The target was a ribosomal L7Ae/L30e/S12e/Gadd45 family protein from Gemmatimonadota, or possibly one domain of it.

Target sequence: MTDEIAKRKALGLIGLGLRGRLAVVGVQQVRDAAKHGKLKVALVANDASKNSLDKVVGLLKAREVPVIDRLSALELGTVAGREAVAVIGVTNTGLARGIRDAFSGSAAEEVRGRSEPRTVRD

Starting binder sequence: SAARRAFVARGEPIFYSLFDRIDALEARLEAAGLGEELRDFITRLRHTLTEIAYDFLQRYWLNSDD

Predicted complex (target, then binder):
């Protein structure tokens, strides 16, 4: 699975979560969900300002929320119906697993330092 | 497998169309002054549809390994 296909699958699931009100958008909403233990995975834009993300990233780490930083602010913004978005949090366990699995099937993300090609299964 | 992926791709717009109808229902309830009264019902409806759509996609899209 190419990185582009993995991104499209993940964005589809993020969009589904947003339509179902099982995801939250923005630094403050993500912090609130993380503080209340509702956050199952966080999508952090790979090109967002570090200043805008400092407090949310630290909280995500402290609460052991998995972080995915494979998507741009433009891509996250598009799925959220905005121009650009720095962070989206998913609050549903099944959706969060599906989003993480989309990137785990990607050769760029799943490879654990392996230098040889994978077998035909991938 | 290609046939499965084509089928799932056509199914995803159907689920999004159902979300559009839930949005329209919510708007009509708000206009009728019933938005607050039926908020829990709309929330449950969205959550249930989301879970069904995810289960459908997981069975036919995310776990395809033919």
């Amino acid at each position: 699975m190419t990185d582009e296909i993995a991104k499209r699958k993940a964005l589809g699931l993020i969009g589904l979560g947003l339509r179902g009100r099982l995801a939250v958008v923005g630094v403050q909403q993500v912090r609130d969900a993380a503080k209340h233990g509702k956050l199952k995975v966080a999508l952090v834009a790979n090109d967002a300002s570090k200043n805008s993300l400092d407090k949310v990233v630290g909280l995500l780490k402290a609460r052991e929320v998995p972080v995915i930083d494979r998507l741009s602010a433009l891509e996250l913004g598009t799925v959220a119906g905005r121009e650009a978005v720095a962070v989206i949090g998913v609050t549903n366990t099944g959706l969060a697993r599906g989003i993480r699995d989309a990137f785990s099937g990607s050769a760029a993300e799943e490879v654990r330092g392996r230098s040889e090609p994978r077998t035909v299964r991938d | 497998s290609a046939a499965r992926r084509a089928f799932v791709a056509r199914g995803e717009p159907i689920f999004y169309s159902l979300f559009d109808r839930i949005d329209a229902l919510e708007a009509r309830l708000e206009a009728a002054g019933l938005g607050e009264e039926l908020r829990d019902f709309i929330t449950r409806l969205r959550h249930t549809l989301t879970e069904i759509a995810y289960d459908f996609l997981q069975r036919y899209w995310l776990n395809s390994d033919d």

Every structure and effect described here comes from a computed prediction of the interface, not from measurement.

The first trial made three substitutions in the binder: F to W at position 19, R to K at position 46 and Y to F at position 54. The calculation strongly disfavored them. On the binder's first helix, F19 had rested against the target's L16, R19 and G20. On its second helix, R46 and Y54 had hydrogen-bonded to the target backbone at R19 and G94, respectively. A bulkier ring, a shorter base and a missing hydroxyl could each have mattered, but the variant had no reliable pose to examine. The starting binder remained the working design.

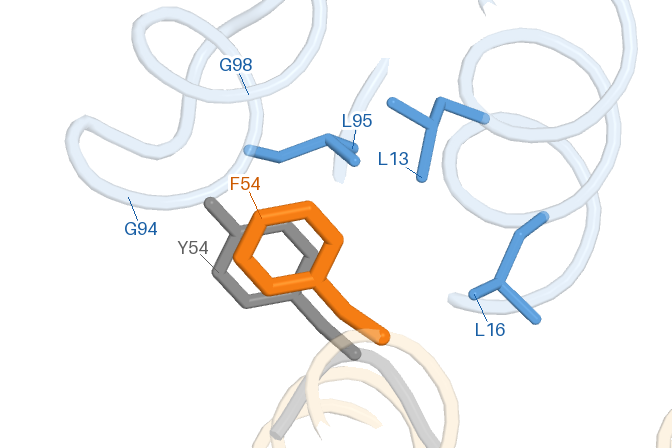
Y to F at position 54 near the target's L13, G94 and L95, with the old side chain gray, the new one orange and target residues blue. Only one of the repeated predictions is pictured each time, with dashes for its possible hydrogen bonds; the text goes by what most predictions agree on, which may be fewer bonds.

Trial 2 combined Y to Q at position 16, F to D at position 19 and R to K at position 46, and computed binding went down sharply. Y16, on the first helix, had hydrogen-bonded to the backbone of the target's G12. The variant could not be placed with confidence, though exchanging F19 for a small charged group plausibly removed useful nonpolar cover from the target's L16 and G20.

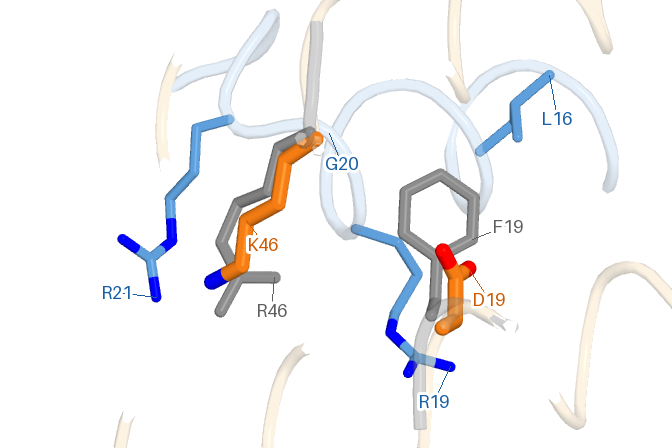
R to K at position 46 and F to D at position 19, overlaid on the earlier pose near the target's L16 and R19 to R21.

In trial 3, F to Q at position 19, R to E at position 46 and W to Y at position 61 were predicted to impair binding severely. W61, late in the second helix, had lain against the target's K9 and hydrogen-bonded to it through its own backbone. An acid at position 46 might have seemed a good match for the target's nearby R21, but no dependable pose emerged, and the F19 ring was again missing.

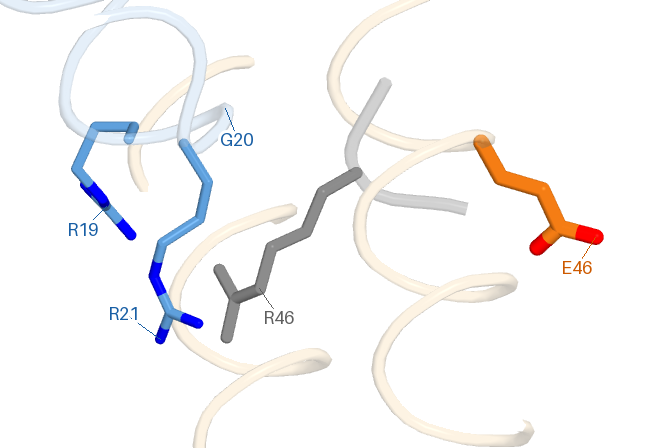
R to E at position 46, overlaid on the earlier pose beside the target's R19, G20 and R21.

Trial 4 brought together E to W at position 12, Y to D at position 16 and E to Q at position 51. The calculation favored this set. On the first helix, D16 traded the tyrosine's hydrogen bond for a salt bridge with the target's R19, which the binder's D20 and D23 already engaged. W12 settled against the target's L16, whereas E12 had only grazed the target's G12. On the second helix, Q51 gave up a marginal contact with the target's N92. The pose shifted, with W61 reaching the target's R8 and Y54 no longer resting on the target's G94. The added salt bridge was an attractive explanation, though not an isolated one. All three substitutions entered the working design.

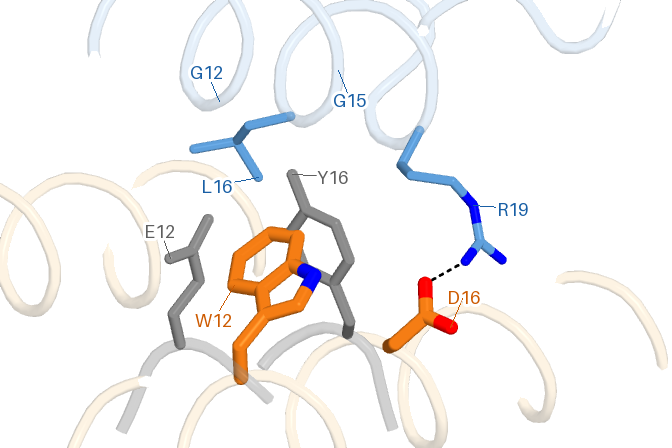
Y to D at position 16 and E to W at position 12, with the target's G12, L16 and R19.

Trial 5 tested R to E at position 46, L to I at position 62 and N to E at position 63. Computed binding fell steeply. In the binder's terminal loop, L62 had lain against the target's K9 and L13 and made a backbone hydrogen bond to that lysine, which N63 only brushed. Isoleucine branches closer to the backbone and might have fitted differently, but without a credible pose its effect could not be separated from the charge changes.

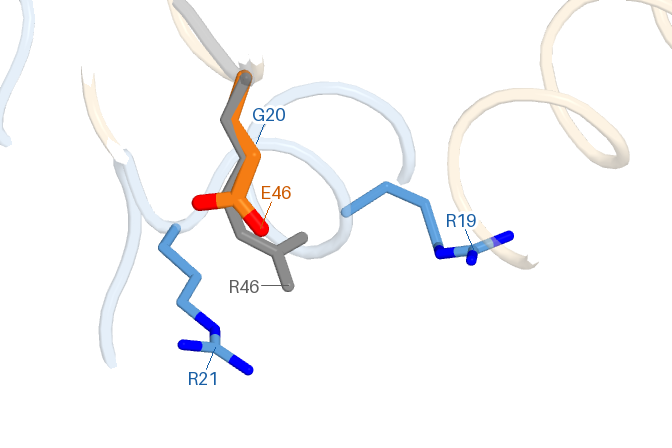
R to E at position 46, superposed on the earlier pose near the target's R19, G20 and R21.

For trial 6, T to Y at position 50, L to Y at position 62 and D to K at position 66 left computed binding about the same. On the second helix, Y50 kept the threonine's contacts with the target's L16 and L22 and also reached the target's L95. In the loop, however, Y62 retained only a faint contact with the target's K9, and K66 lost a backbone hydrogen bond to the target's R8. Gains and losses may have cancelled, and the working design was unchanged.

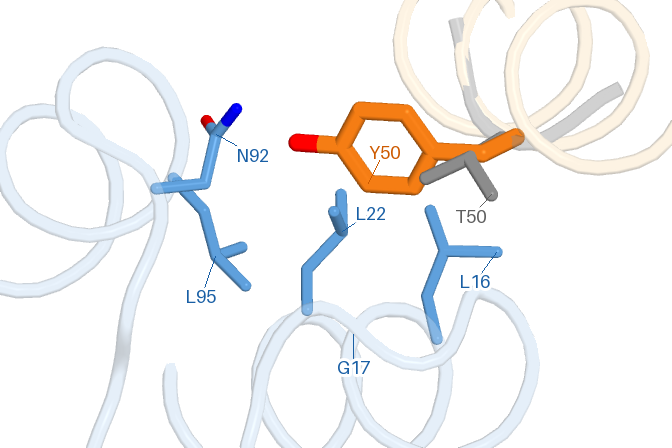
T to Y at position 50 among the target's L16, L22 and L95, with the old binder overlaid on the new pose.

Trial 7 introduced E to Y at position 26, R to L at position 46 and N to Y at position 63, a combination heavily disfavored by the calculation. E26, on the first helix, had formed a salt bridge with R21 in a target loop, and R46 had lain against the same arginine. Neither tyrosine nor leucine could supply a salt bridge, which may have mattered, but the pose was too uncertain to tell.

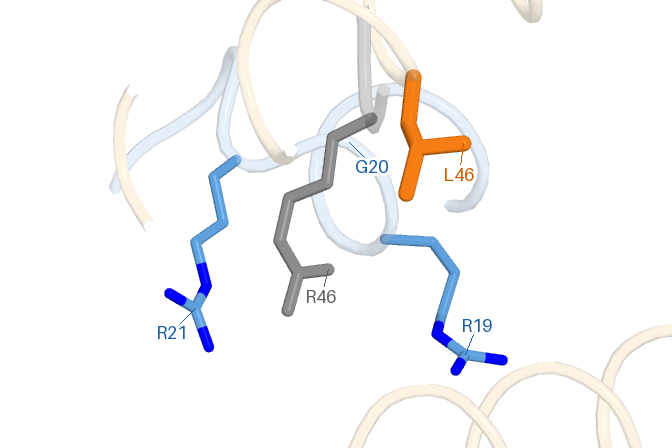
R to L at position 46, placed on the earlier pose beside the target's R19, G20 and R21.

The substitutions in trial 8 were E to K at position 26, Y to F at position 54 and L to F at position 57. They were predicted to impair binding greatly. K26 lost the salt bridge to the target's R21 and put a positive charge where an acid had been. F54 stayed on the target's L13 but exchanged L95 for G94, while F57, on the second helix, lost the leucine's light contacts with the target's L13 and L16. The binder's W12 gained a contact with the target's G12. The charge reversal was a likely contributor, though it was not tested alone.

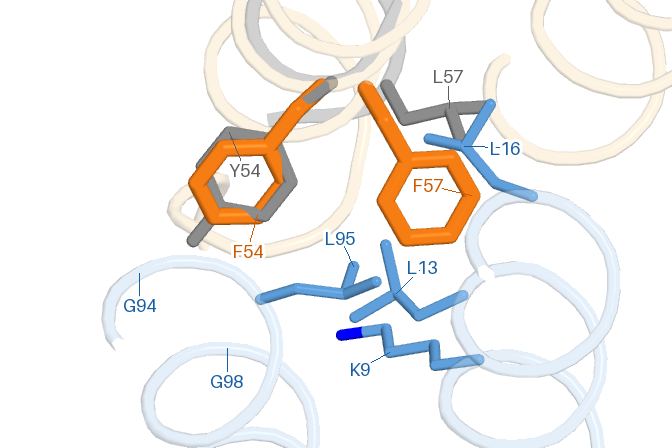
Y to F at position 54 and L to F at position 57, with the target's L13, L16, G94 and L95.

Trial 9 changed only L to F at position 38, and computed binding was essentially unchanged. Neither side chain at this second-helix position made lasting contact with the target, so the larger ring apparently had nothing to add. It was not kept.

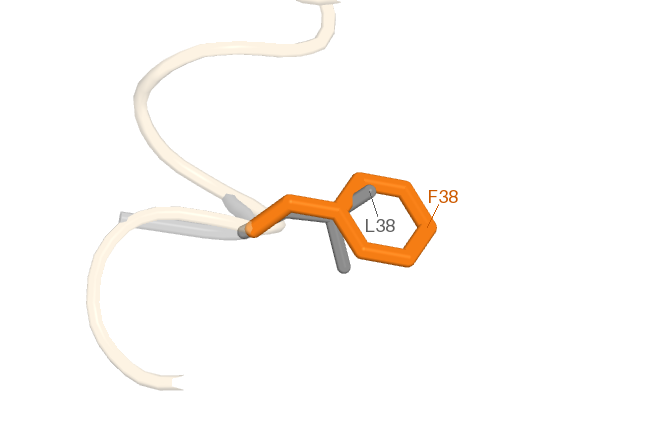
L to F at position 38, with no target residue close enough to be drawn.

With D to P at position 23, L to M at position 57 and L to N at position 62, trial 10 sent computed binding far down. Proline removed one of the acids paired with the target's R19 and could also have distorted the first helix. Asparagine offered less nonpolar surface than L62 had presented to the target's K9 and L13. Both explanations remained conjecture, since the model found no convincing placement.

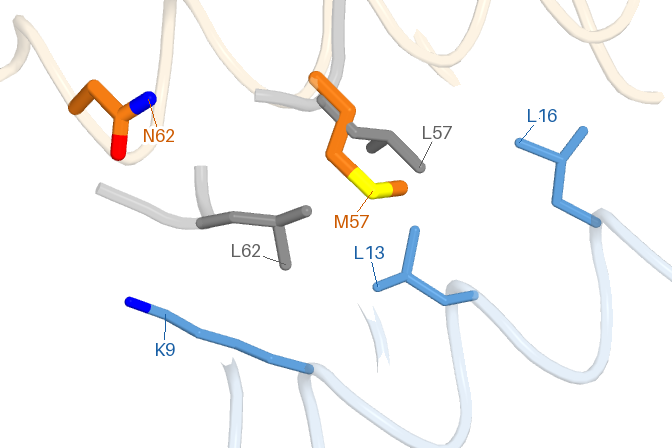
L to M at position 57 and L to N at position 62, overlaid on the earlier pose near the target's K9, L13 and L16.

Trial 11 made F to Q at position 19, W to R at position 61 and S to Y at position 64. The calculation strongly disfavored the variant and gave it no trustworthy pose. Glutamine again removed the ring covering the target's L16, R19 and G20. Arginine brought positive charge to where W61 had touched the target's R8, K9 and G12, inviting repulsion. Tyrosine added bulk where the loop's S64 had made a backbone hydrogen bond to the target's K9.

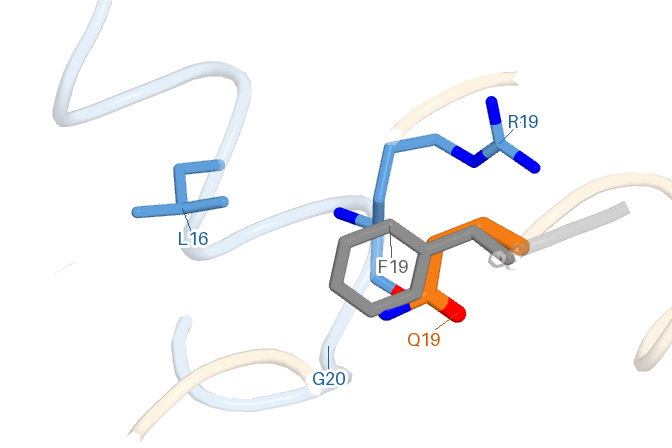
F to Q at position 19, with the target's L16, R19 and G20.

In trial 12, the single substitution D to H at position 20 was predicted to impair binding drastically. D20 had formed a salt bridge from the first helix to the target's R19, which histidine could not reproduce. No reliable pose remained even though the binder's D16 and D23 were still present, suggesting that the acids around this arginine could not simply stand in for one another.

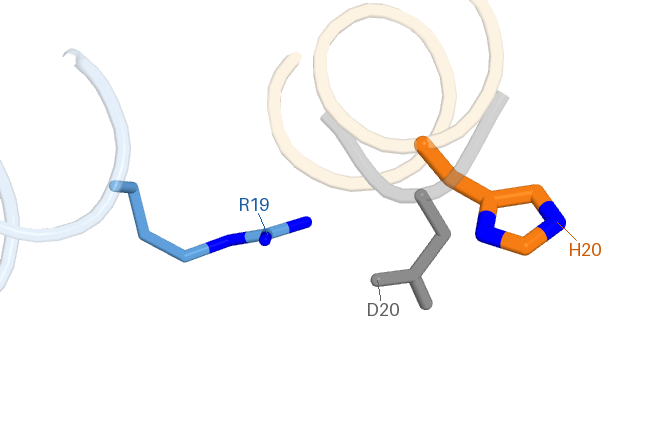
D to H at position 20 beside the target's R19.

Trial 13 replaced W with M at position 12, and computed binding went up. W12 had rested on the target's L16, whereas M12 made no persistent contact, so the contacts did not explain the gain. The result did suggest that the tryptophan's packing had been dispensable. M12 joined the working design.

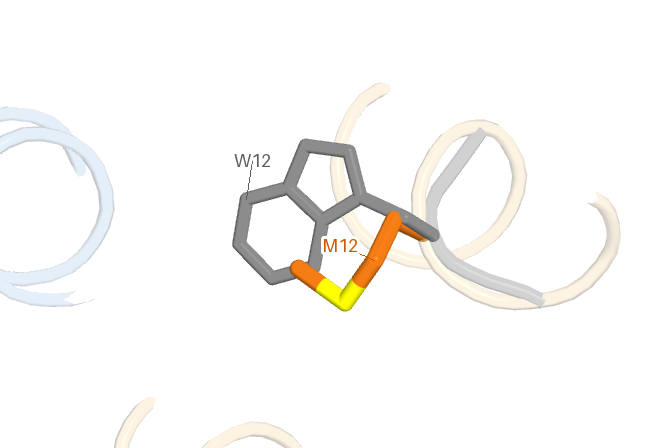
W to M at position 12, with the old binder overlaid on the new pose and no target residue close enough to be drawn.

N to W at position 63, tested alone in trial 14, was disfavored by the calculation. Neither residue at this loop position touched the target consistently, leaving the decline unexplained by contacts. The large aromatic group found no steady partner to pack against.

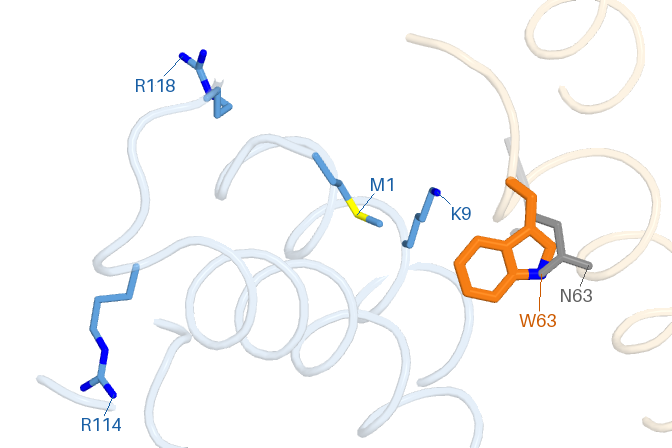
N to W at position 63, with the target's M1, K9, R114 and R118.

Trial 15 combined A to R at position 53, N to D at position 63 and S to D at position 64. Computed binding dropped a long way, and the binder's placement became uncertain. A53 had sat on the second helix directly against the target's L16, where a long, charged arginine may have been hard to accommodate. The two loop acids could also have contributed, perhaps by disturbing the backbone hydrogen bond from position 64 to the target's K9.

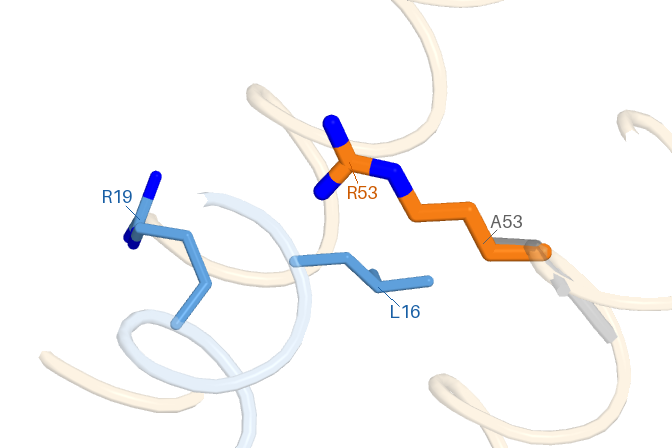
A to R at position 53, superposed on the earlier pose near the target's L16 and R19.

Trial 16 carried D to T at position 23, Q to E at position 51 and N to V at position 63, which together were predicted to impair binding substantially. T23 lost the salt bridge to the target's R19, while positions 51 and 63 had no stable contact before or after. Y54 regained packing and a hydrogen bond at the target's G94, and W61 picked up the target's G12, but these gains evidently did not compensate. Losing the acid was the most direct explanation.

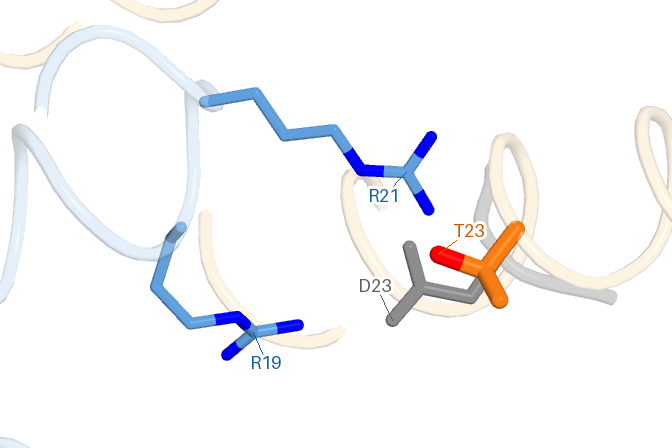
D to T at position 23, with the target's R19 and R21.

In trial 17, the second helix received Y to H at position 54, L to Q at position 57 and Q to R at position 58. Computed binding went down. H54 still lay against the target's L13 and L95, Q57 made only glancing contacts, and R58, like the glutamine before it, made no steady ones. The pose shifted, however: the binder's L62 and S64 lost their backbone hydrogen bonds to the target's K9, and L62 came off the target's L13. More polar residues facing this nonpolar patch may have unsettled the neighboring loop.

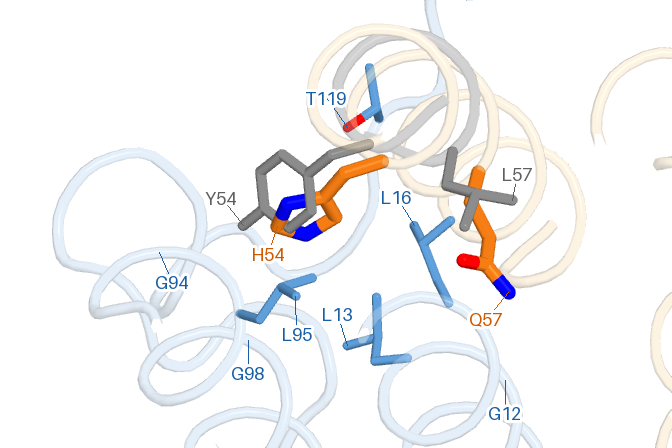
Y to H at position 54 and L to Q at position 57, with the target's L13, L16, G94 and L95.

Trial 18 made P to A at position 13, Q to K at position 58 and W to D at position 61. The calculation strongly favored them. D61 replaced the tryptophan's packing against the target's R8 and K9 with a salt bridge to that arginine. Positions 13 and 58 had no lasting target contact in either form, though alanine may have suited the first helix better than proline. Elsewhere, the binder's R5 came to lie against the target's R8, and R46 left the target's G20. The new charge pair offered a plausible reason for the gain, but no substitution was isolated. All three were carried into the working design.

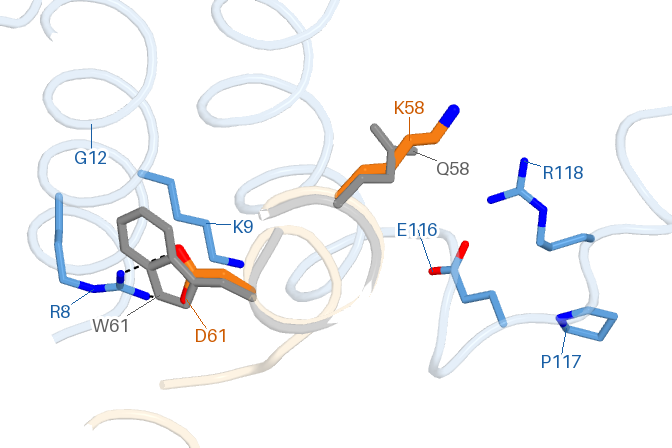
W to D at position 61 and Q to K at position 58, with the target's R8, K9 and G12.

Trial 19 tested D to E at position 23, E to Q at position 26 and R to A at position 46, and computed binding held roughly level. E23 preserved the salt bridge to the target's R19, and Q26 held the target's R21 through a hydrogen bond instead of a salt bridge. A46 still touched that R21, shedding both the hydrogen bond to the target's R19 backbone and an unfavorable closeness of like charges. R46 was therefore replaceable in this setting, which cautioned against blaming it alone for earlier declines. The working design stayed as it was.

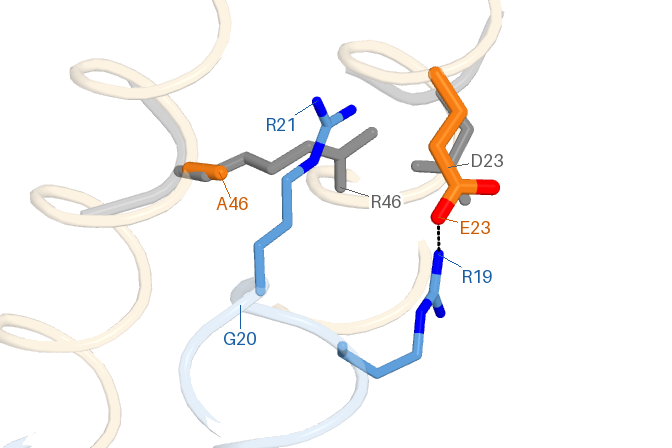
R to A at position 46 and D to E at position 23, with the target's R19, G20 and R21.

The best design overall came from trial 18, with a confidently modelled interface and computed binding far above the start. It differed from the starting binder by M12, A13, D16, Q51, K58 and D61.

Final binder sequence: SAARRAFVARGMAIFDSLFDRIDALEARLEAAGLGEELRDFITRLRHTLTQIAYDFLKRYDLNSDD

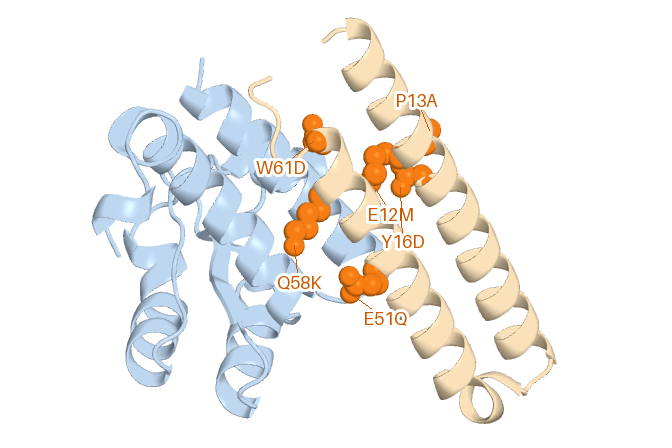
The whole final complex, with the target pale blue, the binder pale orange and side chains that differ from the start shown as orange spheres.

The predictions favored a binder that met the target's arginines with acids and covered the leucines between them. The target's R19 was the central partner, engaged by the binder's D16, D20 and D23. The evidence was clearest for D20, while position 23 accepted glutamate. The target's R21 paired with E26, or with glutamine alongside other substitutions, and the target's R8 paired with D61.

For nonpolar contact, the favored designs kept F19 and a small A53 against the target's L16, H47 and T50 against its L22, and Y54 against its L13 and L95. Position 50 had room for tyrosine. In the binder's terminal loop, L62 supplied packing and, with S64 and D66, backbone hydrogen bonds to the target's K9 and R8.

The calculations argued against removing the acid at position 20 or 23, placing a positive charge at position 26 or 61, replacing F19, enlarging A53 to arginine, or making positions 54 and 57 more polar. Most of these warnings came from combined substitutions and remained inferences. Added bulk at positions that did not touch the target, such as 38 and 63, brought no predicted benefit.